Reading a Two-Helix Minibinder on an Epidermal Fatty Acid-Binding Protein

Start with a methionine. It sits on a helix of the target, with a side chain that is long, flexible and greasy, and more methionines lie close by. Around them are a phenylalanine, two lysines and a stretch of exposed backbone, so one small patch offers grease, positive charge and hydrogen-bonding groups together. The target is the epidermal fatty acid-binding protein, isoform X1, from Neognathae, a member of a family of small proteins that carry fatty acids inside cells. The binder is a minibinder of 75 residues. Every structure here is modelled, and every change in binding is a computer's judgement of a modelled interface, not a measurement.

Target sequence: MAIDAFLGKWCLVSSEGFEEYMKELGVGMAMRKMGSMAKPDVYIIKDGDTITVKTESTFKTSQFSFKLGEKFEENTLDGRKTQTLVSLKDDGSMIQEQEWDGKKTIITRKLVDGQLVVECDMNGVKCVRVYQKA
Starting binder sequence: SPNMSREEFIRRAERLLDRAVRALARARRPTERMIEDFAESDRHVLRAQRGEFDQDDAFKLLDFIEELAEKLEAQ

A model of the two together, with the target as the first chain:
Amino acid sequence: MAIDAFLGKWCLVSSEGFEEYMKELGVGMAMRKMGSMAKPDVYIIKDGDTITVKTESTFKTSQFSFKLGEKFEENTLDGRKTQTLVSLKDDGSMIQEQEWDGKKTIITRKLVDGQLVVECDMNGVKCVRVYQKA
Amino acid sequence: SPNMSREEFIRRAERLLDRAVRALARARRPTERMIEDFAESDRHVLRAQRGEFDQDDAFKLLDFIEELAEKLEAQ
């Protein structure tokens, strides 16, 4: 029920701090520039208890699937292999925790005035990307 | 055998990668292979920046990046 509000197609409308966040993740210069040029569409899909987040751009399509509260191995767009956990908080936020090589990043998705707000945090380096429902 | 320094490799590779980025910005439909090669090129430069550099491979890696830029420019 709470996850249902996230379902659908989301189109990127703004991005702040993404290149700095990617640099903190250890992403190289060329891939950071490519990522900054991308204007992805994000699809969030549910099939039973399985949730899929699919990202489409001119450059690449990728996806990952999970069950809330159940750790899984994620192959990220930037080439990390992470141990990932996605959960819902009481306030309705979806929290994605990624761990690899003793490092951790947190991606928080929340709904604000009909928009999907994605906040990323790596070692205090923050990024905010906002999507509008298509 | 060529004796390119790590610093000279990085300098030349970044110039070629910037060329590739500019070409990618103009490409209509880059192939999946081109995107993979772009990512691989970036990883080679990143490894060198972190001190993982083999001077025996330097010219081959520069050729790889230059060929990638040329393929993207032809799009």
């Amino acid at each position: 029920m709470a996850i249902d509000a996230f379902l659908g197609k989301w189109c990127l409308v703004s991005s702040e701090g993404f290149e700095e966040y990617m640099k903190e993740l250890g992403v190289g210069m060329a891939m950071r520039k490519m990522g900054s040029m991308a204007k992805p569409d994000v699809y969030i899909i549910k099939d039973g208890d399985t949730i899929t987040v699919k990202t489409e751009s001119t450059f690449k399509t990728s996806q990952f699937s999970f069950k809330l509260g159940e750790k899984f191995e994620e192959n990220t767009l930037d080439g990390r292999k992470t141990q990932t956990l996605v959960s819902l908080k009481d306030d309705g936020s979806m929290i994605q925790e990624q761990e690899w090589d003793g490092k951790k990043t947190i991606i928080t998705r929340k709904l604000v005035d009909g928009q999907l707000v994605v906040e990323c945090d790596m070692n205090g380096v923050k990024c905010v990307r906002v999507y509008q429902k298509a | 055998s060529p004796n390119m320094s790590r610093e000279e490799f990085i300098r030349r590779a970044e110039r070629l990668l910037d060329r590739a980025v500019r070409a990618l910005a103009r490409a209509r439909r880059p192939t999946e292979r081109m995107i993979e090669d772009f990512a691989e090129s970036d990883r080679h430069v990143l490894r060198a920046q972190r001190g993982e550099f083999d001077q025996d491979d330097a010219f081959k890696l520069l050729d790889f990046i230059e060929e990638l830029a040329e393929k993207l420019e032809a799009q």

That methionine is the target's M34. In the starting model, three binder residues pack against it: L24 from helix 1, and I35 and F38 from helix 2. Binder V21 reaches target A30 and K33, and binder L46 covers target G28. Binder D42 does something different: its side chain hydrogen-bonds to the target backbone at M29, A30 and M31. Each mutant below is compared with the baseline, meaning the best design so far.

1. The first mutant carries E14K+I35F. In the starting design, binder E14 on helix 1 packs on target M29, while I35 on helix 2 packs on target M34 and F59. Computed binding goes up, so this mutant becomes the baseline. K14 still packs on M29. F35 now reaches target M31, M34, K60 and L77, a wider set than isoleucine had. A larger aromatic side chain probably covers more of this greasy patch, though the pair was tested together and the credit can't be divided.

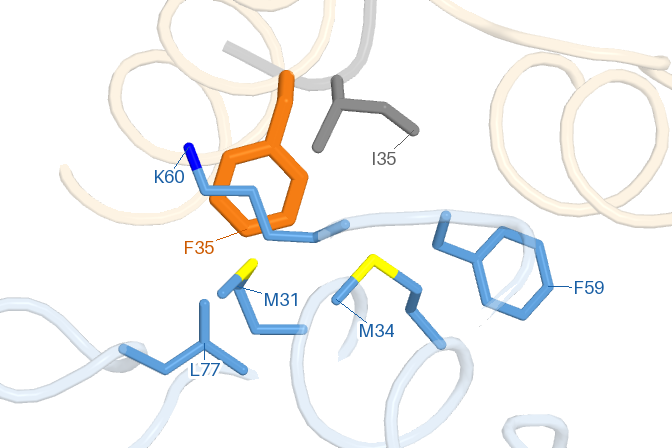
Close-up of I35F with target residues M31, M34, F59, K60 and L77; the old side chain is gray, the new one orange and the target's residues blue. In every panel, a dashed line is a polar contact in that particular model; the discussion ignores those that don't recur across predictions.

2. Next comes F35V+D42E. Binder F35 packs on target M31, M34, K60 and L77; binder D42 packs on G28, A30 and M31 and hydrogen-bonds to the backbone of M29, A30 and M31. The mutant ranks far lower in the predictions, and the baseline stays. The model finds no arrangement it can trust, so there are no new contacts to read. Glutamate keeps the negative charge but is longer than aspartate, which may not suit the spot, and valine is much smaller than phenylalanine.

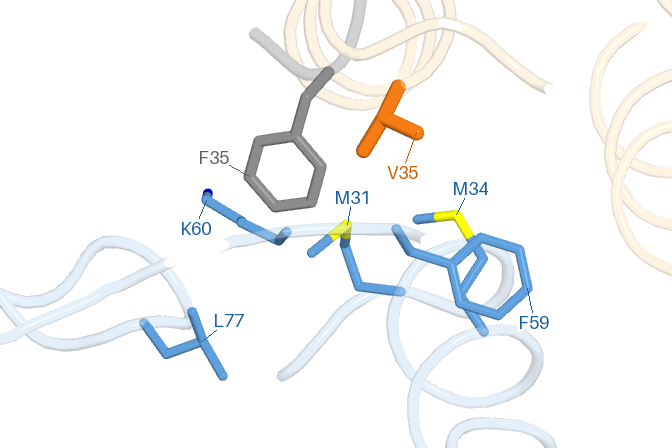
Close-up of F35V with target residues M31, M34, F59, K60 and L77.

3. The same two positions change again, now as F35D+D42N. The starting contacts are those just described: the phenylalanine on the methionines, K60 and L77, the aspartate on the target backbone. Predicted binding is greatly reduced, and the baseline is kept. Again no reliable pose emerges. Asparagine is close to aspartate in size but has no charge, and aspartate at 35 puts a charge where the baseline has grease. Either change could plausibly hurt, and the pair doesn't say which matters more.

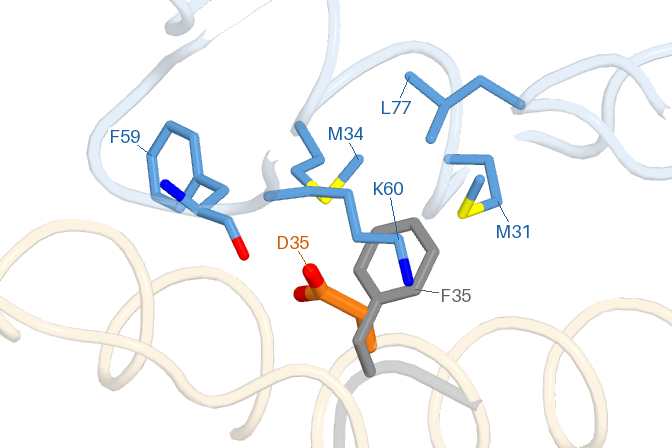
Close-up of F35D, laid onto the earlier design's pose, with target residues M31, M34, F59, K60 and L77.

4. This mutant pairs M4L with F35V. Binder M4 lies in a loop and has no steady contact with the target, while F35 holds its four target residues. The mutant ranks lower, a plain loss, and the baseline stands. L4 still makes no steady contact. V35 keeps only M34, letting go of M31, K60 and L77, and binder L46 loses its packing on G28. The smaller side chain probably leaves part of the patch uncovered.

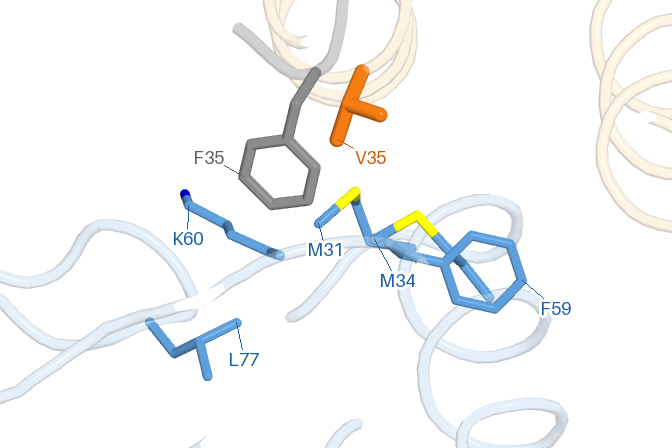
Close-up of F35V with target residues M31, M34, F59, K60 and L77.

5. What of a bigger aromatic? Here F35W arrives with R50L. Binder F35 makes its usual contacts, and binder R50, further along helix 2, only grazes target G26. The pair is predicted to destabilize the complex strongly, so nothing is carried forward. The model offers no dependable pose. Tryptophan is bulkier than phenylalanine and may be too large for this spot, but that is a guess, since R50L came along with it.

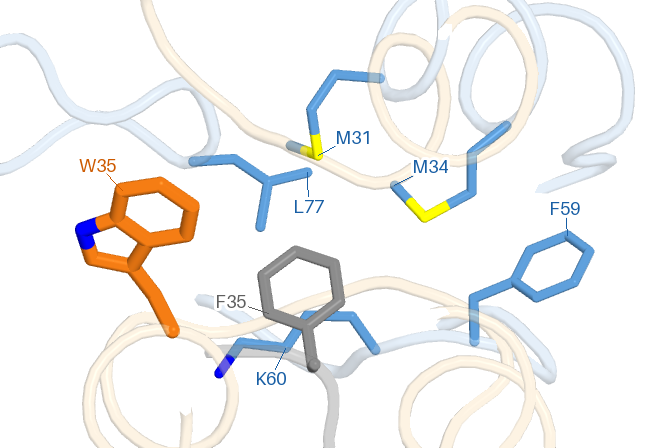
Close-up of F35W, laid onto the earlier design's pose, with target residues M31, M34, F59, K60 and L77.

6. Now L24S+D42K. Binder L24 on helix 1 packs on target M34 and F59, and binder D42 has its contacts with the target backbone. Computed binding goes down sharply, and the baseline is unchanged. No pose can be relied on. Serine is small and polar where leucine was greasy, and lysine swaps a negative charge for a positive one. Both run against the chemistry of the baseline, so the blame stays shared.

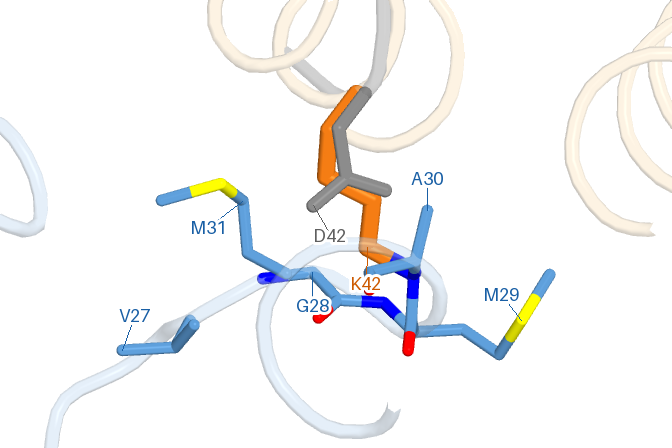
Close-up of D42K, laid onto the earlier design's pose, with target residues V27, G28, M29, A30 and M31.

7. The next mutant is E32V+D42G. Binder E32, near the start of helix 2, packs on target K60 and forms a salt bridge with it; D42 is again the residue on the target backbone. The mutant ranks far lower, and we return to the baseline. The predicted pose is not trustworthy. Valine cannot pair with a lysine's charge, and glycine has no side chain to offer a hydrogen bond, so each substitution plausibly removes a polar contact.

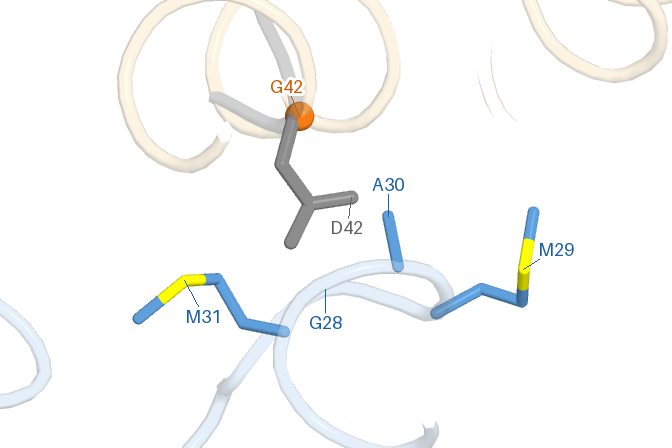
Close-up of D42G, laid onto the earlier design's pose, with target residues G28, M29, A30 and M31.

8. P30E+E32Q stays in the same neighbourhood. Binder P30, in the loop between the helices, lightly touches target T58 and F59, while E32 keeps its salt bridge to K60. Predicted binding is reduced by a large margin, and the baseline holds. Once more, no solid pose comes back. Glutamine is about the size of glutamate but uncharged, so the pairing with K60 would be lost. How much P30E adds to the damage is unknown.

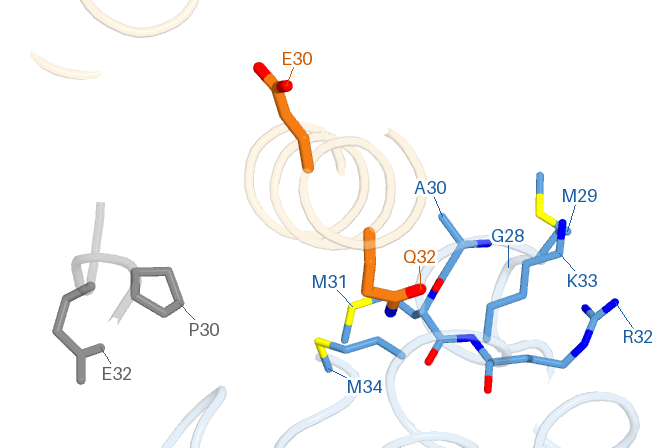
Close-up of P30E and E32Q, laid onto the earlier design's pose, with target residues including G28, M29, A30, M31, K33 and M34.

9. This mutant brings L24F+A39Q. Binder L24 packs on target M34 and F59; binder A39, on helix 2, packs on target M31. The mutant ranks higher, a plain gain, and becomes the new baseline. F24 packs on the same two residues as leucine did. Q39 still packs on M31 and adds a side-chain hydrogen bond to the backbone of target L77. That extra polar contact is a likely contributor, but the larger ring at 24 may help as well.

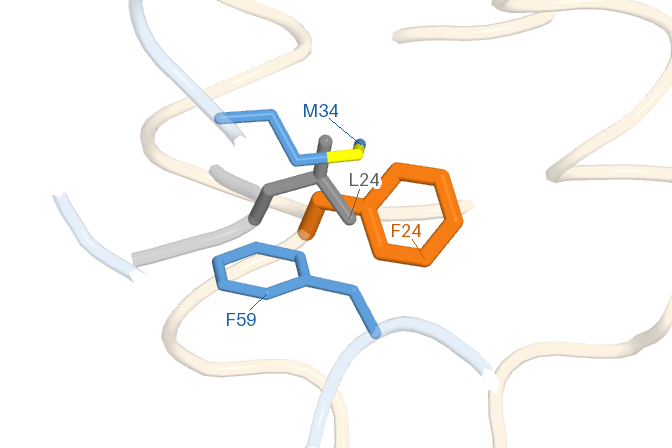
Close-up of L24F with target residues M34 and F59.

10. On the new baseline we try P30A+L46I. Binder P30 barely brushes target T58, and binder L46 packs on target G28. Computed binding goes down, and by a lot; the baseline stays. A30 of the binder has no steady contact, I46 still packs on G28, and binder A25 even picks up target M37. These contacts don't explain so large a drop. Perhaps losing the rigid proline loosens the loop, but nothing here shows it.

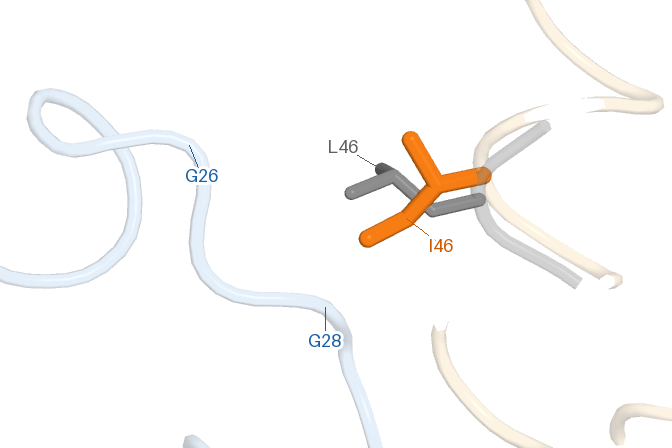
Close-up of L46I with target residues G26 and G28.

11. V21L+D42Q is next. Binder V21 on helix 1 packs on target A30, K33 and M37, and D42 keeps its packing and its hydrogen bonds to the backbone of M29, A30 and M31. The pair is predicted to destabilize the complex severely, and it is set aside. The model gives no pose worth reading. Glutamine is longer than aspartate and uncharged, which may be wrong on both counts. Leucine at 21 is only slightly larger than valine, but its share is not isolated.

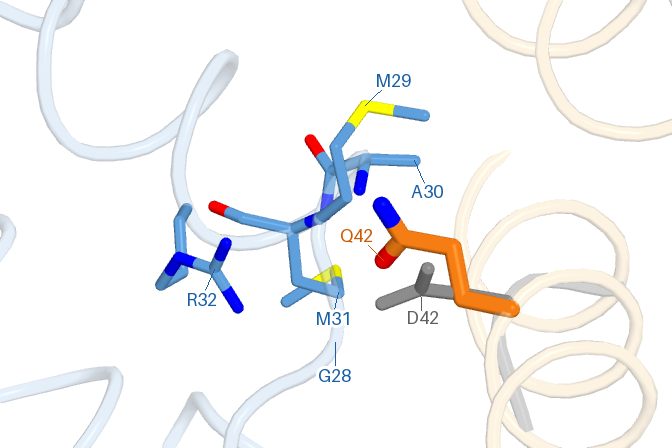
Close-up of D42Q, laid onto the earlier design's pose, with target residues G28, M29, A30, M31 and R32.

12. Consider Q39L+L46P. Binder Q39 packs on target M31 and hydrogen-bonds to the backbone of L77; binder L46 covers G28. The mutant ranks lower, and the baseline remains. L39 packs on M31 and D78 but has no hydrogen bond, and P46 has no steady contact. Elsewhere, V21 loses M37 and F35 loses M34. Proline is a poor fit inside a helix, which may account for some of the loss, alongside the missing hydrogen bond.

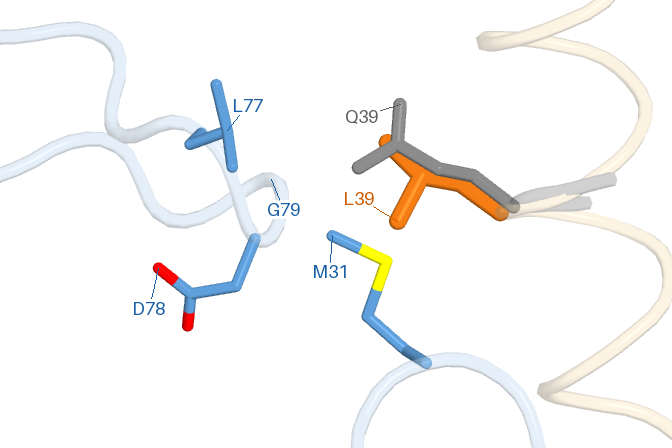
Close-up of Q39L with target residues M31, L77, D78 and G79.

13. The next mutant, F35R+Q39G, alters two neighbours on helix 2. F35 packs on M31, M34, K60 and L77, and Q39 contributes its packing on M31 and its bond to the L77 backbone. Predicted binding is heavily reduced, so the baseline is retained. R35 makes only a side-chain hydrogen bond to the backbone of target F59, and G39 touches nothing steadily. Binder L17 gains M29, while V21 loses M37 and A25 loses F59. The likeliest reason is the loss of greasy cover at 35.

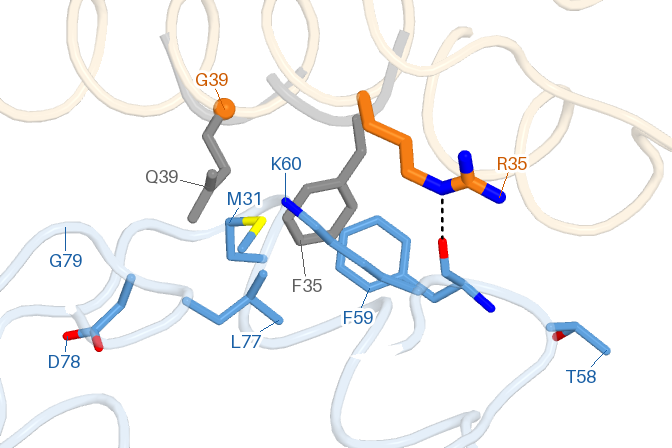
Close-up of F35R and Q39G with target residues M31, T58, F59, K60, L77, D78 and G79.

14. Two aromatics shrink at once in F35I+F38A. F35 has its usual four partners, and binder F38 packs on target A30, M31 and M34. Predicted binding is essentially unchanged, and the baseline is kept. I35 packs on M31, F59 and K60, while A38 keeps only M34. F24 and A25 both gain M37, but L17 loses A30, V21 loses M37 and binder D18 loses its salt bridge with K33. The gains on M37 may offset some of the losses.

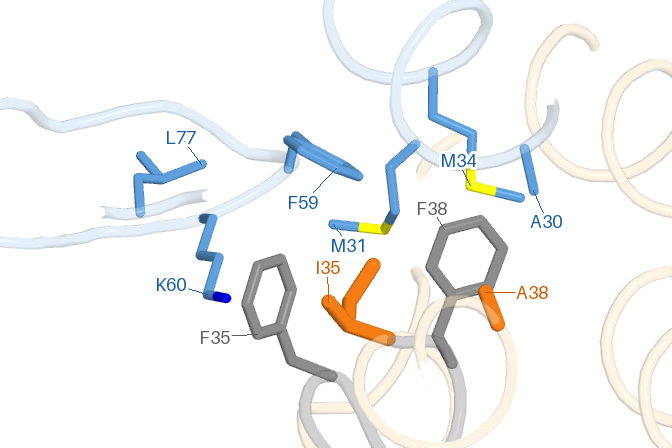
Close-up of F35I and F38A with target residues A30, M31, M34, F59, K60 and L77.

15. E32R+R50H returns to the charged edge. In the baseline, E32 makes a salt bridge with target K60, and R50 barely meets G26. The mutant ranks lower, a clear but not extreme drop, and the baseline stands. Neither R32 nor H50 makes a steady contact. Arginine is positive, as K60 is, so the substitution probably trades an attraction for a repulsion. R50H has little contact to lose, though its effect was not tested alone.

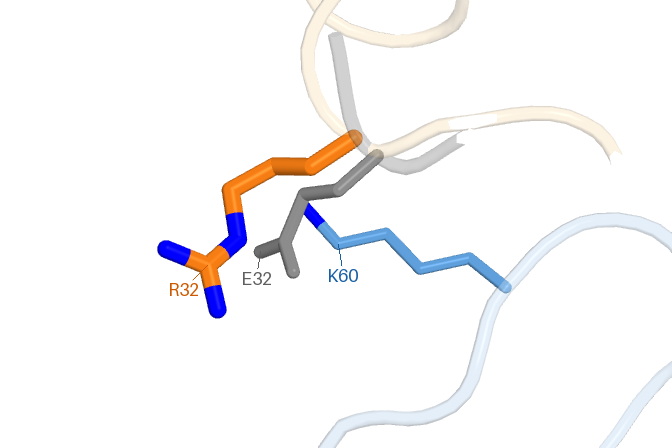
Close-up of E32R with target residue K60.

16. Now F38N+D42F. Binder F38 packs on target A30, M31 and M34, and D42 holds the backbone of M29, A30 and M31. Computed binding drops steeply, and the baseline is untouched. There is no pose to trust. Phenylalanine at 42 has neither charge nor any side-chain group to bond with the backbone, and asparagine at 38 is polar where the surroundings are greasy. Again the two effects are tangled.

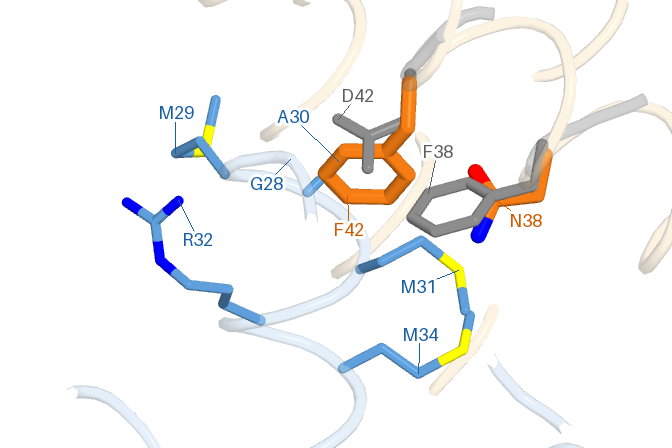
Close-up of F38N and D42F, laid onto the earlier design's pose, with target residues G28, M29, A30, M31, R32 and M34.

17. F35Y+F38H keeps a ring at both positions. The old residues are the same two phenylalanines, with the contacts already given. The mutant ranks level with the baseline, which therefore stays. Y35 packs on M31, M34, F59 and K60 and adds a side-chain hydrogen bond to the backbone of L77; H38 keeps A30, M31 and M34. D18 now packs on K33, but V21 loses M37 and D42 loses its packing on M31. Those small losses may cancel the new bond.

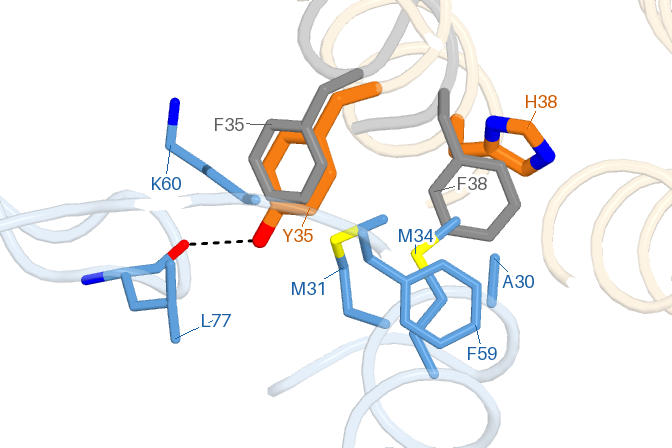
Close-up of F35Y and F38H with target residues A30, M31, M34, F59, K60 and L77.

18. In F24V+F35D, binder F24 starts on target M34 and F59, and F35 on M31, M34, K60 and L77. Predicted binding is far lower, and the baseline survives. V24 keeps only F59. D35 packs on K60 and forms a salt bridge with it, and the backbone of binder T31 gains a hydrogen bond with that of F59. Yet F38 loses M31, Q39 loses its bond to L77, and A25 trades F59 for M37, while L17 gains M29. One salt bridge apparently doesn't repay the lost greasy packing.

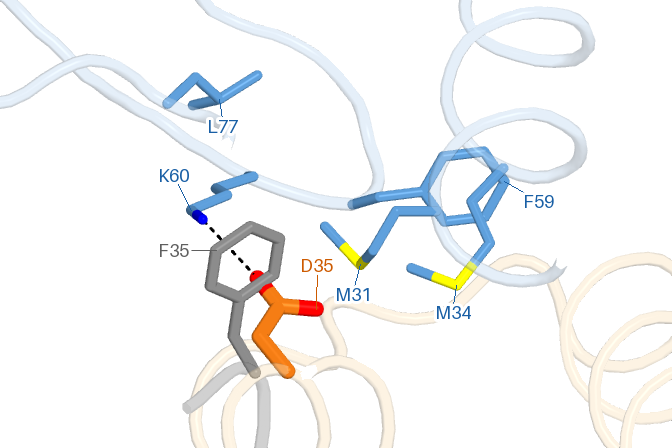
Close-up of F35D with target residues M31, M34, F59, K60 and L77.

19. This mutant combines E32D+R47A. Binder E32 makes the salt bridge with target K60, and binder R47 on helix 2 has no steady contact. Computed binding goes up, a plain gain, and the mutant becomes the baseline. D32 keeps the salt bridge, A47 still touches nothing steadily, and D42 adds a hydrogen bond to the backbone of G28. The negative charge at 32 is preserved, which fits, but the contacts don't show which substitution brings the gain.

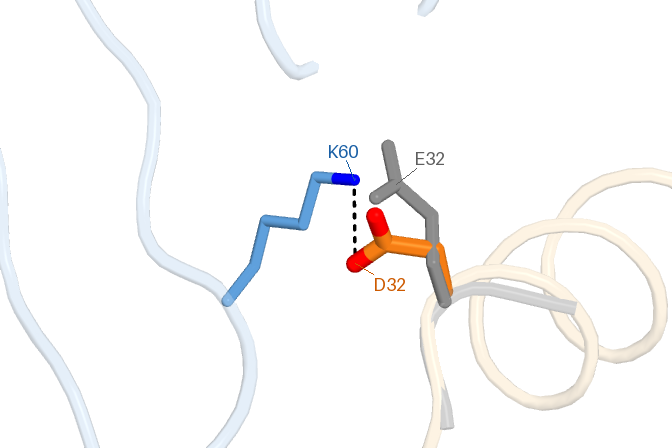
Close-up of E32D with target residue K60.

That last mutant is the overall best. It carries E14K, L24F, E32D, I35F, A39Q and R47A, ranks far higher than the starting design, and has a predicted interface the model is confident in.

Final binder sequence: SPNMSREEFIRRAKRLLDRAVRAFARARRPTDRMFEDFQESDRHVLAAQRGEFDQDDAFKLLDFIEELAEKLEAQ

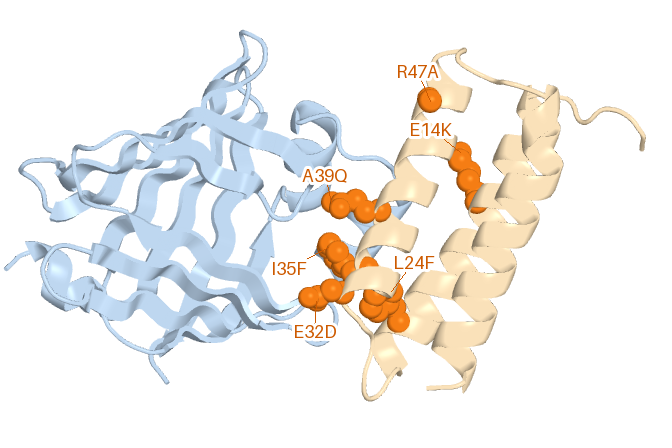
The whole final complex, with the target in pale blue, the binder in pale orange and the side chains that differ from the start as orange spheres.

What does this target want from a binder? The predictions favor a greasy core with polar contacts around it. At 35, facing target M31, M34, K60 and L77, they favor a phenylalanine. Tyrosine and isoleucine come out level when F38 changes too, valine does worse, and aspartate, arginine and tryptophan fall far behind, always with a partner substitution. At 24, against M34 and F59, a large greasy side chain looks best; the mutants with serine or valine there both rank far lower. Position 38 seems more forgiving: alanine and histidine both appear in mutants that hold level, though asparagine appears in one that fails badly.

The polar positions are more exacting. At 42, aspartate appears to be the side chain to keep, short and negative, bonding to the target backbone from G28 to M31. Glutamate, asparagine, glutamine, lysine, glycine and phenylalanine all sit in mutants that rank far lower, though never alone. At 32, a negative charge suits target K60, and aspartate or glutamate provides it; avoid neutral or positive replacements. At 39, glutamine is favored for its bonds to the backbone of L77 and D78.

Finally, leave the loop proline at 30 and the leucine at 46 in place unless each can be tested alone. Their changes only ever appear in losing pairs, and the contacts don't fully say why.